Student: What is the starting design, and how does it sit on its target?

Tutor: It is an antibody Fv against the protein component of ribonuclease P from Actinomycetota. Every structure and binding effect here is computed, not measured.

The target sequence is: MAGPGEGNPSRPRRKRRRLSRSGEFDKVYREGKSHASRHLVVYSFPRTGDGEEPRLGISVGRKVGGAVDRNRVKRLLREAFWATVGELPTGYDFVIVARPAAGALAAEEGERGIATALAEVLEGAGLAGGAPS

The starting design is: VH: QVQLKQSGPGLVQPSQSLSITCTVSGFMLVLANIHWVRQSPGKGLEWLGVIKFVGSTLYNTPFTSRLSINKDNSKSQVFFKMNSLQSNDTAIYYCARFVQGAGTLKVYWGQGTLVTVSA VL: DILLTQSPVILSVSPGERVSFSCRASQSVSNYLHWYQQRTNGSPRLLIKYATTLDSGIPSRFSGSGSGTDFTLSINSVESEDIADYYCQQHYSQRYTFGAGTKLELK

Folding the sequences together gives this model.
Amino acid sequence: MAGPGEGNPSRPRRKRRRLSRSGEFDKVYREGKSHASRHLVVYSFPRTGDGEEPRLGISVGRKVGGAVDRNRVKRLLREAFWATVGELPTGYDFVIVARPAAGALAAEEGERGIATALAEVLEGAGLAGGAPS
Amino acid sequence: QVQLKQSGPGLVQPSQSLSITCTVSGFMLVLANIHWVRQSPGKGLEWLGVIKFVGSTLYNTPFTSRLSINKDNSKSQVFFKMNSLQSNDTAIYYCARFVQGAGTLKVYWGQGTLVTVSA
Amino acid sequence: DILLTQSPVILSVSPGERVSFSCRASQSVSNYLHWYQQRTNGSPRLLIKYATTLDSGIPSRFSGSGSGTDFTLSINSVESEDIADYYCQQHYSQRYTFGAGTKLELK
């Protein structure tokens, strides 16, 4: 069994980072670039401080569904984002907003549907080209 | 767990085409870049190309005219095709996934496909 | 393309000796330089990532140094199991490249 922290034993591998404050979300919304697709909106903003590790915020509004549905969409988006983060530009913060159609997508197609929607919005945003990490 | 399984070994006549299928599991292909690398006695390890998660491809320059990589996300399969093989194309061919980020790197290799180009 | 030049082509050493492998890039790759070991009939094995960091499970006798264009892999006391080919690889560019390799053999 291998977990993310099993790389170098003397320095645990860094875990996924989250945008956790409303001010951090607001900065990405206010100053970032955005691209919308049928199911998702992605915002990206180059970070001005230290650190090159991306941070992720996820917003899933009530129009997506009930609490169970919203938590499922949020979990699937988080898992999909971190599965592909190595292919994205370094030194950026990202916010992913689930549009109402994402609820039906998750219910009907599960993790595959959400992953496909994420790949599409990232490509539409010009983020699929990647930079060295 | 992450696995990449390649189609079996191949004997290829000169000037014919090589086709290898890489079937992946433990991750979603729609979110992954898949690289191809070969190892030959004369040149060691040689990067051949990549199919990016969005479906676009990038090939090592000498192979641009004869290499084609495609995929089917729903089948979790990547299709490698190289045309006009000659004897110096005899090598072990690998598909691979490089998972990188913030100072981390994990590389998952297929088991390799030995390709022999007969004289 | 970014060329990676490895030297020497062959290293012949006795068990217990310290050995160093050189990799020079044709342009800066920052620290996006990695080292692999490949034994006969084996898949490439990641040894050192990002120039200096040992991968999980790699013995501490291996170390890496350098940045930019000049990089070194070292084994501080060679063991018989270290007999293999060693490759550097960069991913600074989306067009990855490998060096041509250095063969380590015992005298």

Numbering runs sequentially along each chain. H: and L: mark the antibody's heavy and light chains, and unprefixed residues are the target's.

The heavy chain makes most contacts. In CDR-H1, H:Met28, H:Val30 and H:Leu31 lie against the target's helices around Thr84 and Ala115, while H:Asn33 hydrogen-bonds to Glu87. CDR-H2 reaches Ala119 through Ala128, and the light chain meets the C-terminal tail.

Student: What happens with alanine in place of H:Val30?

Tutor: Computed binding goes down sharply. Valine rests on Ala115 and Thr116, whereas the mutant has no reliable pose. Its two extra methyl groups probably supply important nonpolar contact, so the start remains the working design.

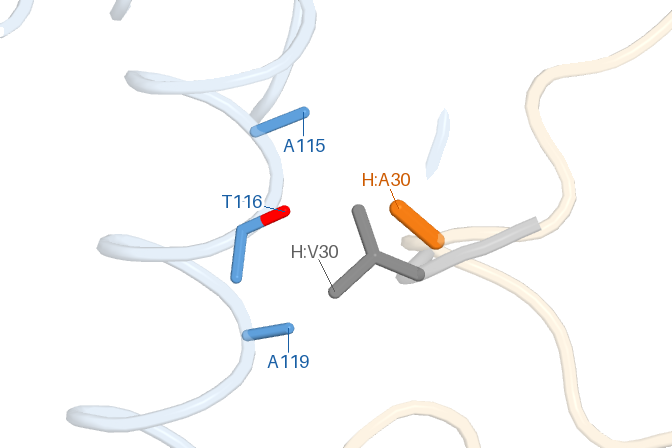
Alanine in place of H:Val30 near Ala115 and Thr116, with the old side chain gray, the new one orange and target residues blue. These views use one predicted model apiece and draw its polar contacts as dashes; a bond that most other predictions lack is treated as absent in the text.

Student: And lysine in place of H:Gln100, with isoleucine in place of H:Lys106?

Tutor: The pair is predicted to improve binding greatly, giving a new working design. In CDR-H3, H:Lys100 keeps glutamine's contact with Gly86 and adds a salt bridge to Glu87. H:Ile106 meets Pro9 and Pro12, where lysine had no lasting partner. Complementary charge and nonpolar packing could both help, but the pose also moves, so neither gets sole credit.

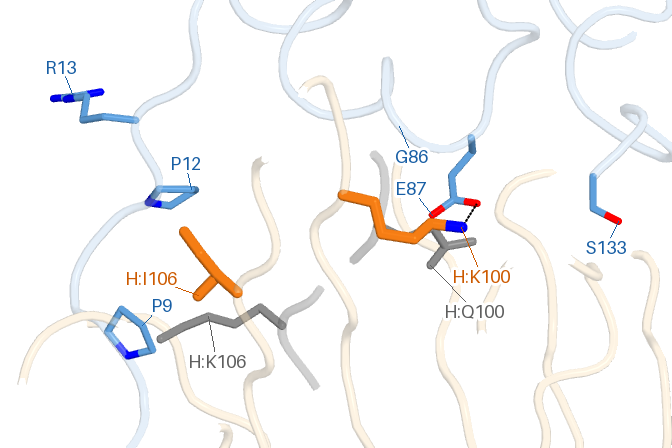
Lysine in place of H:Gln100 and isoleucine in place of H:Lys106, with Pro9, Pro12, Gly86 and Glu87.

Student: What about tryptophan in place of H:Leu31 and arginine in place of L:Tyr92?

Tutor: These are predicted to impair binding severely and are dropped. Leucine fitted against Ala80, Thr84 and Ala115, and tyrosine touched Ser133, but the mutant cannot be placed with confidence. Tryptophan may be too bulky there, though this pair cannot separate the causes.

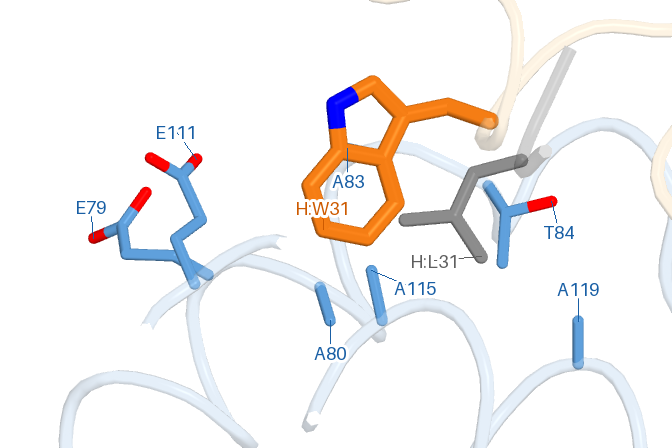
Tryptophan in place of H:Leu31, near Ala80, Thr84 and Ala115.

Student: Asparagine in place of H:Gly101, with glutamate in place of L:Gln94?

Tutor: Computed binding goes up, and both join the working design. Glycine only grazed Gly86, while asparagine contacts Lys15 and Val85 and hydrogen-bonds to the backbone of Arg14 and Lys15. In CDR-L3, glutamate settles against Gly129, where glutamine merely brushed Gly130. The pose shifts and other contacts form, so the gain may be spread around.

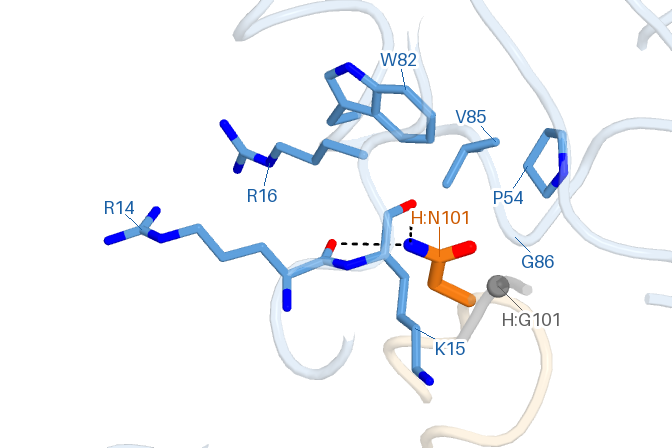
Asparagine in place of H:Gly101, with Arg14, Lys15 and Val85.

Student: How does leucine in place of H:Phe53 fare?

Tutor: It is predicted to boost binding and is carried forward. Phenylalanine spanned Glu87, Ala119, Leu122 and Ala128. Leucine keeps only the alanines, but its backbone now hydrogen-bonds to Glu123, and H:Asn33 gains bonds to Glu87 and Ala128. The smaller side chain seems to let the loops reseat, outweighing some contacts lost elsewhere.

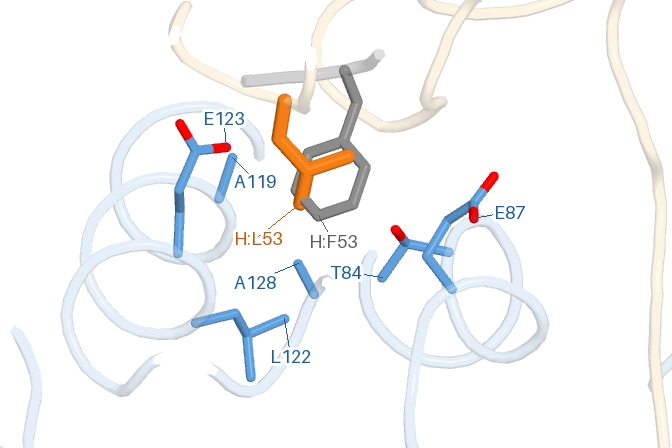
Leucine in place of H:Phe53, with Ala119, Glu123 and Ala128.

Student: Suppose we put leucine in place of H:Asn33 and arginine in place of L:Tyr92.

Tutor: Predicted binding holds steady, so neither is kept. Leucine retains the backbone bond to Glu87 but lacks asparagine's polar side chain, and H:Lys100 loses its salt bridge. New contacts may compensate: arginine bonds to the backbone of Pro132, which tyrosine only skimmed, and H:Lys52 reaches Glu123 and Ala128.

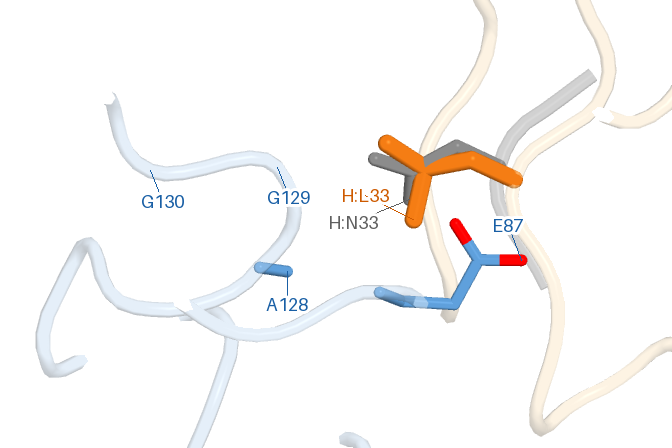
Leucine in place of H:Asn33, beside Glu87 and Ala128.

Student: Histidine in place of H:Phe98, and glutamine in place of L:Ser93?

Tutor: Computed binding hardly moves, and the working design stands. Before and after, these positions only graze Glu87 and Ala131 respectively, so their chemistry probably matters little to the target.

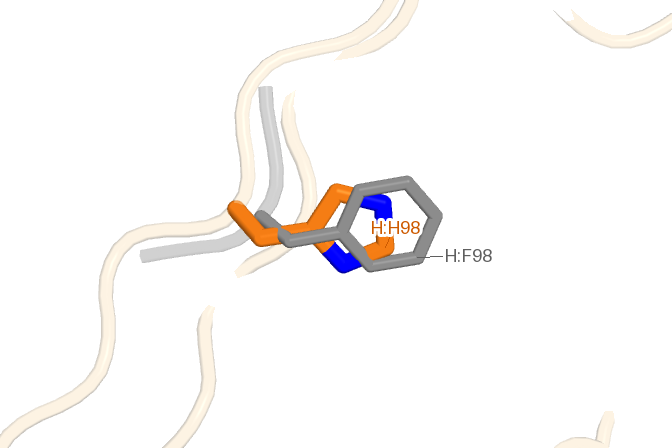
Histidine in place of H:Phe98, with no target residue close enough to draw.

Student: What of valine in place of H:Leu31, with serine in place of H:Lys100?

Tutor: No real change in binding is predicted, so both are left behind. Valine trades Ala80 and Ala115 for Ala83 while keeping the backbone bond to Thr84. Serine still bonds to Gly86 but gives up the Glu87 salt bridge, which suggests that bridge is dispensable here.

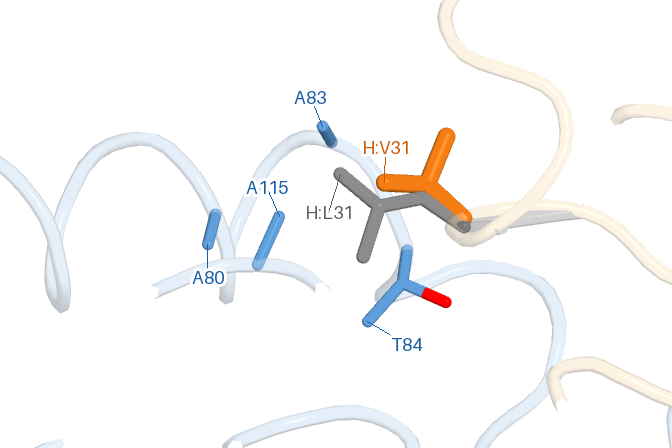
Valine in place of H:Leu31, near Ala83 and Thr84.

Student: And isoleucine in place of H:Leu31, with tyrosine in place of H:Asn101?

Tutor: Computed binding stays level, and neither is adopted. Isoleucine also moves onto Ala83 and preserves the Thr84 bond, which needs no particular side chain. Tyrosine leans on Val85, which asparagine by now scarcely reaches, without evident net benefit.

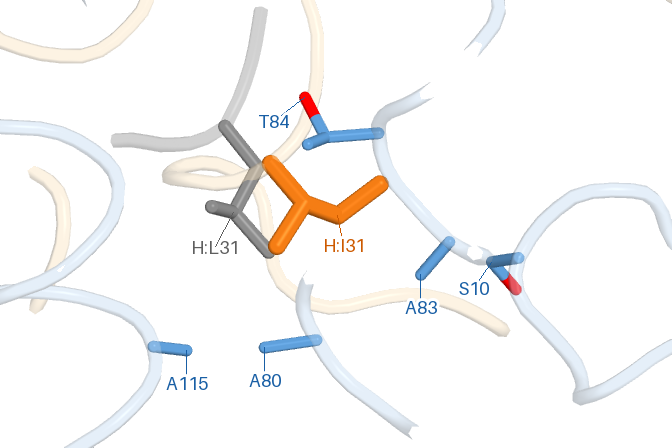
Isoleucine in place of H:Leu31, near Ala83 and Thr84.

Student: Does tyrosine in place of H:Ala102 make a difference?

Tutor: Predicted binding is about the same, so alanine stays. It touches only Glu53, whereas the ring also reaches Arg14 and Glu52. Contact with such charged, probably mobile residues may be worth little.

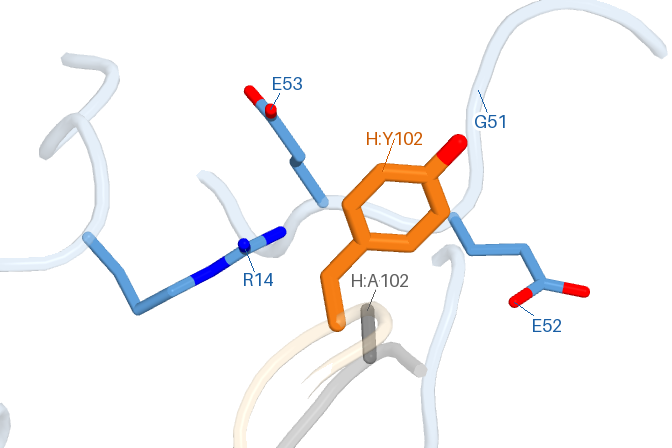
Tyrosine in place of H:Ala102, with Arg14, Glu52 and Glu53.

Student: How about tyrosine in place of H:Leu53 and alanine in place of H:Ser56?

Tutor: This mutant is predicted to diminish binding greatly and is discarded. Tyrosine lies against Glu87 and Ala119, losing leucine's backbone bond to Glu123. Serine held Glu123 through both backbone and hydroxyl, while alanine makes no stable contact. The pose shifts too. Losing the grip on Glu123 is a plausible cause, and either mutation could contribute.

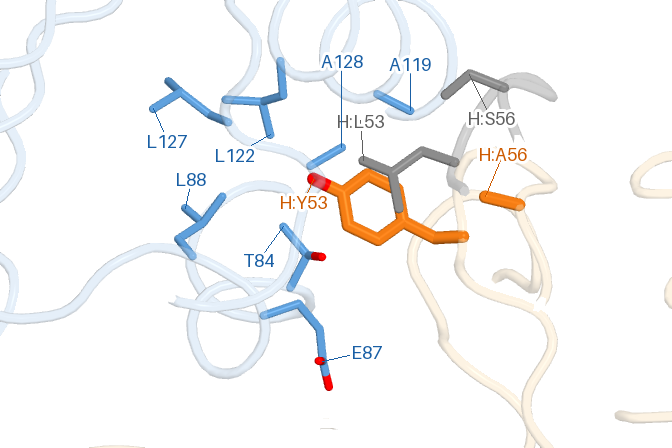
Tyrosine in place of H:Leu53 and alanine in place of H:Ser56, with Glu87, Ala119 and Ala128.

Student: Aspartate in place of L:Tyr92?

Tutor: Computed binding is essentially unchanged, and tyrosine remains. Both residues just brush Ala131 and Pro132, so the new charge apparently has little to act on.

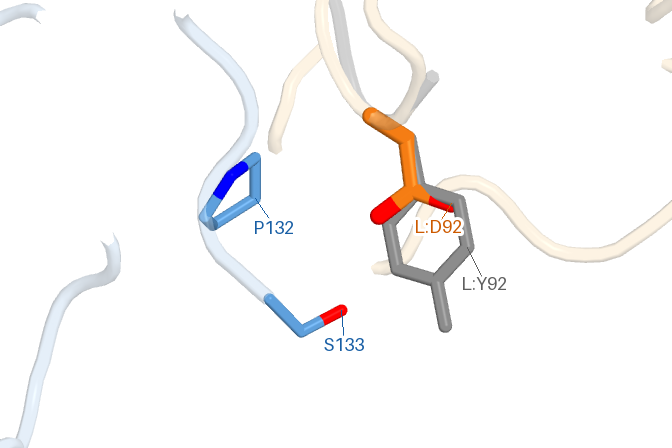
Aspartate in place of L:Tyr92, near Pro132 and Ser133.

Student: And aspartate in place of H:Asn33?

Tutor: Computed binding goes down steeply, so asparagine stays. Its hydrogen bonds to Glu87 and Ala128 give way to a negative charge beside Glu87. The pose shifts, and H:Leu53 and H:Val54 lose their bonds to Glu123. Since the shape is so similar and uncharged leucine was tolerated, repulsion is the likely cause.

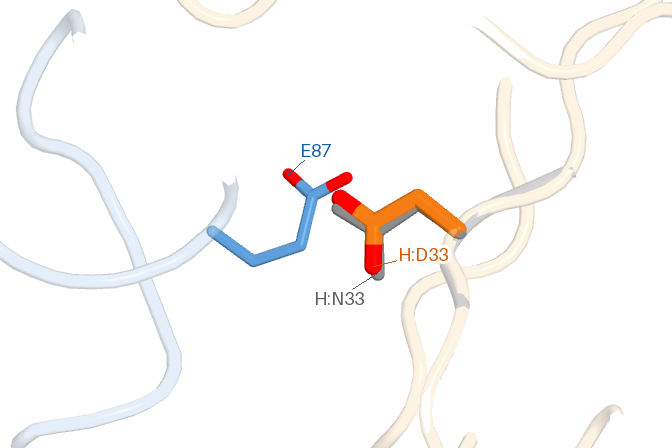
Aspartate in place of H:Asn33 beside Glu87, with the old binder laid onto the new pose.

Student: What about isoleucine in place of H:Leu31, with leucine in place of H:Phe98?

Tutor: The pair is predicted to leave binding much as it is, and is not kept. Isoleucine again rests on Ala83 and retains the Thr84 bond. H:Leu98, like phenylalanine, hardly reaches Glu87.

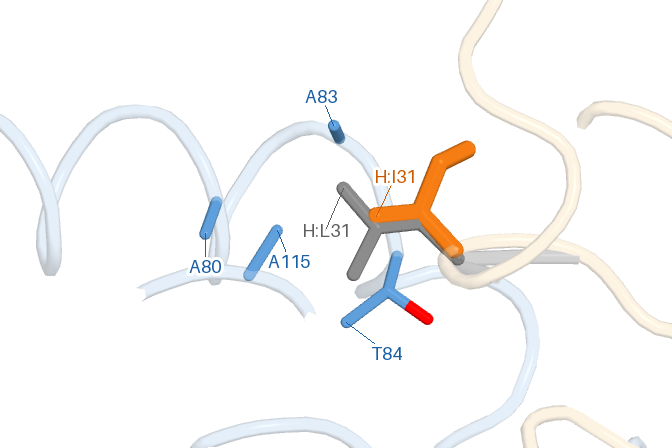
Isoleucine in place of H:Leu31, with Ala80, Ala83, Thr84 and Ala115.

Student: Arginine in place of L:Tyr92, plus glycine in place of L:Ser93?

Tutor: Computed binding shows no clear change, and the working design stands. Arginine adds a hydrogen bond to Ser133, while glycine grazes Ala131 as serine did. With this arginine tolerated twice, tryptophan looks the likelier culprit in their earlier pairing.

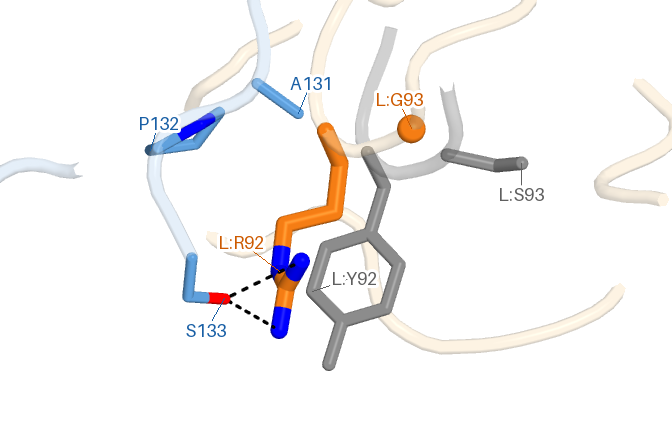
Arginine in place of L:Tyr92 and glycine in place of L:Ser93, with Ala131, Pro132 and Ser133.

Student: Leucine in place of H:Asn33, with arginine in place of H:Lys100?

Tutor: Predicted binding is comparable, so neither is carried on. Leucine again lies against Glu87 and Ala128. In a shifted pose, arginine exchanges lysine's salt bridge for bonds to the backbone of Glu87 and Gly130, apparently an even trade.

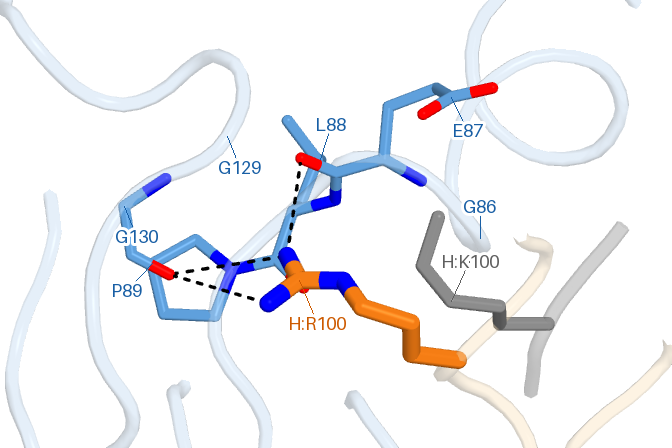
Arginine in place of H:Lys100, with Gly86, Glu87 and Gly130.

Student: And arginine in place of H:Asn33, with leucine in place of L:Glu94?

Tutor: Together they are predicted to impair binding and are dropped. H:Arg33 forms a salt bridge with Glu87 but loses asparagine's hydrogen bonds, and leucine adds Ala131 to glutamate's Gly129 contact. Meanwhile, H:Gly55 and H:Ser56 lose backbone bonds to Glu123. Arginine's length may disturb that fit, though neither mutation is isolated.

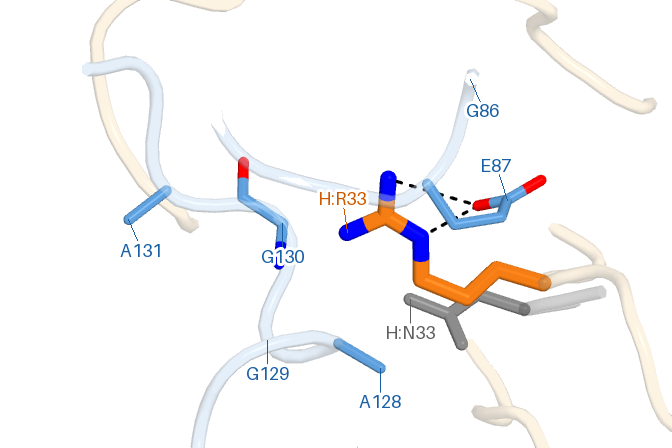
Arginine in place of H:Asn33, near Glu87 and Ala128.

Student: Which design comes out best overall?

Tutor: The working design with H:Leu53, H:Lys100, H:Asn101, H:Ile106 and L:Glu94. It is predicted to bind far better than the start, with a confidently modelled interface, although the early contacts of H:Asn101 and H:Ile106 with the target's N-terminal segment do not persist.

Its sequence is: VH: QVQLKQSGPGLVQPSQSLSITCTVSGFMLVLANIHWVRQSPGKGLEWLGVIKLVGSTLYNTPFTSRLSINKDNSKSQVFFKMNSLQSNDTAIYYCARFVKNAGTLIVYWGQGTLVTVSA VL: DILLTQSPVILSVSPGERVSFSCRASQSVSNYLHWYQQRTNGSPRLLIKYATTLDSGIPSRFSGSGSGTDFTLSINSVESEDIADYYCQQHYSERYTFGAGTKLELK

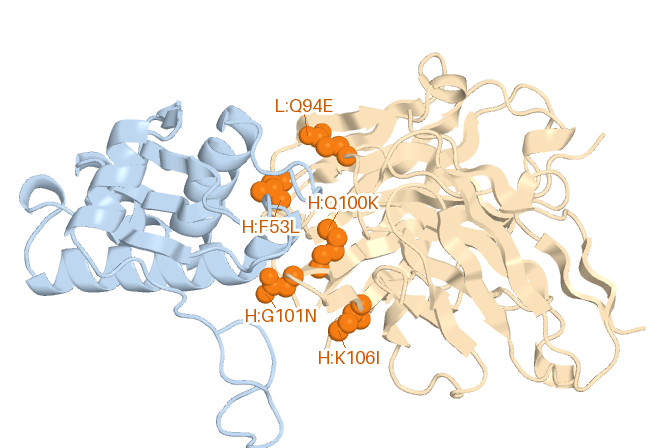
The whole final complex, with the target pale blue, the binder pale orange and side chains that differ from the start as orange spheres.

Student: So what does this target want from a binder?

Tutor: The predictions favor medium-sized aliphatic side chains against its helices: valine at H:30 on Ala115 and Thr116, leucine, isoleucine or valine at H:31 by Thr84, and leucine at H:53 on Ala119 and Ala128. They favor an uncharged residue at H:33 beside Glu87, and hydrogen bonds to Glu123 from the CDR-H2 backbone and H:Ser56. At H:100, lysine, serine and arginine all bond to Gly86, so a salt bridge seems optional. Peripheral positions such as H:98, H:102, L:92 and L:93 tolerate the changes tried but offer no gain.

They disfavor trimming H:Val30 to alanine and placing a negative charge beside Glu87. On less direct evidence, they also argue against large rings at H:31 or H:53, arginine at H:33, and anything that loosens the hold on Glu123.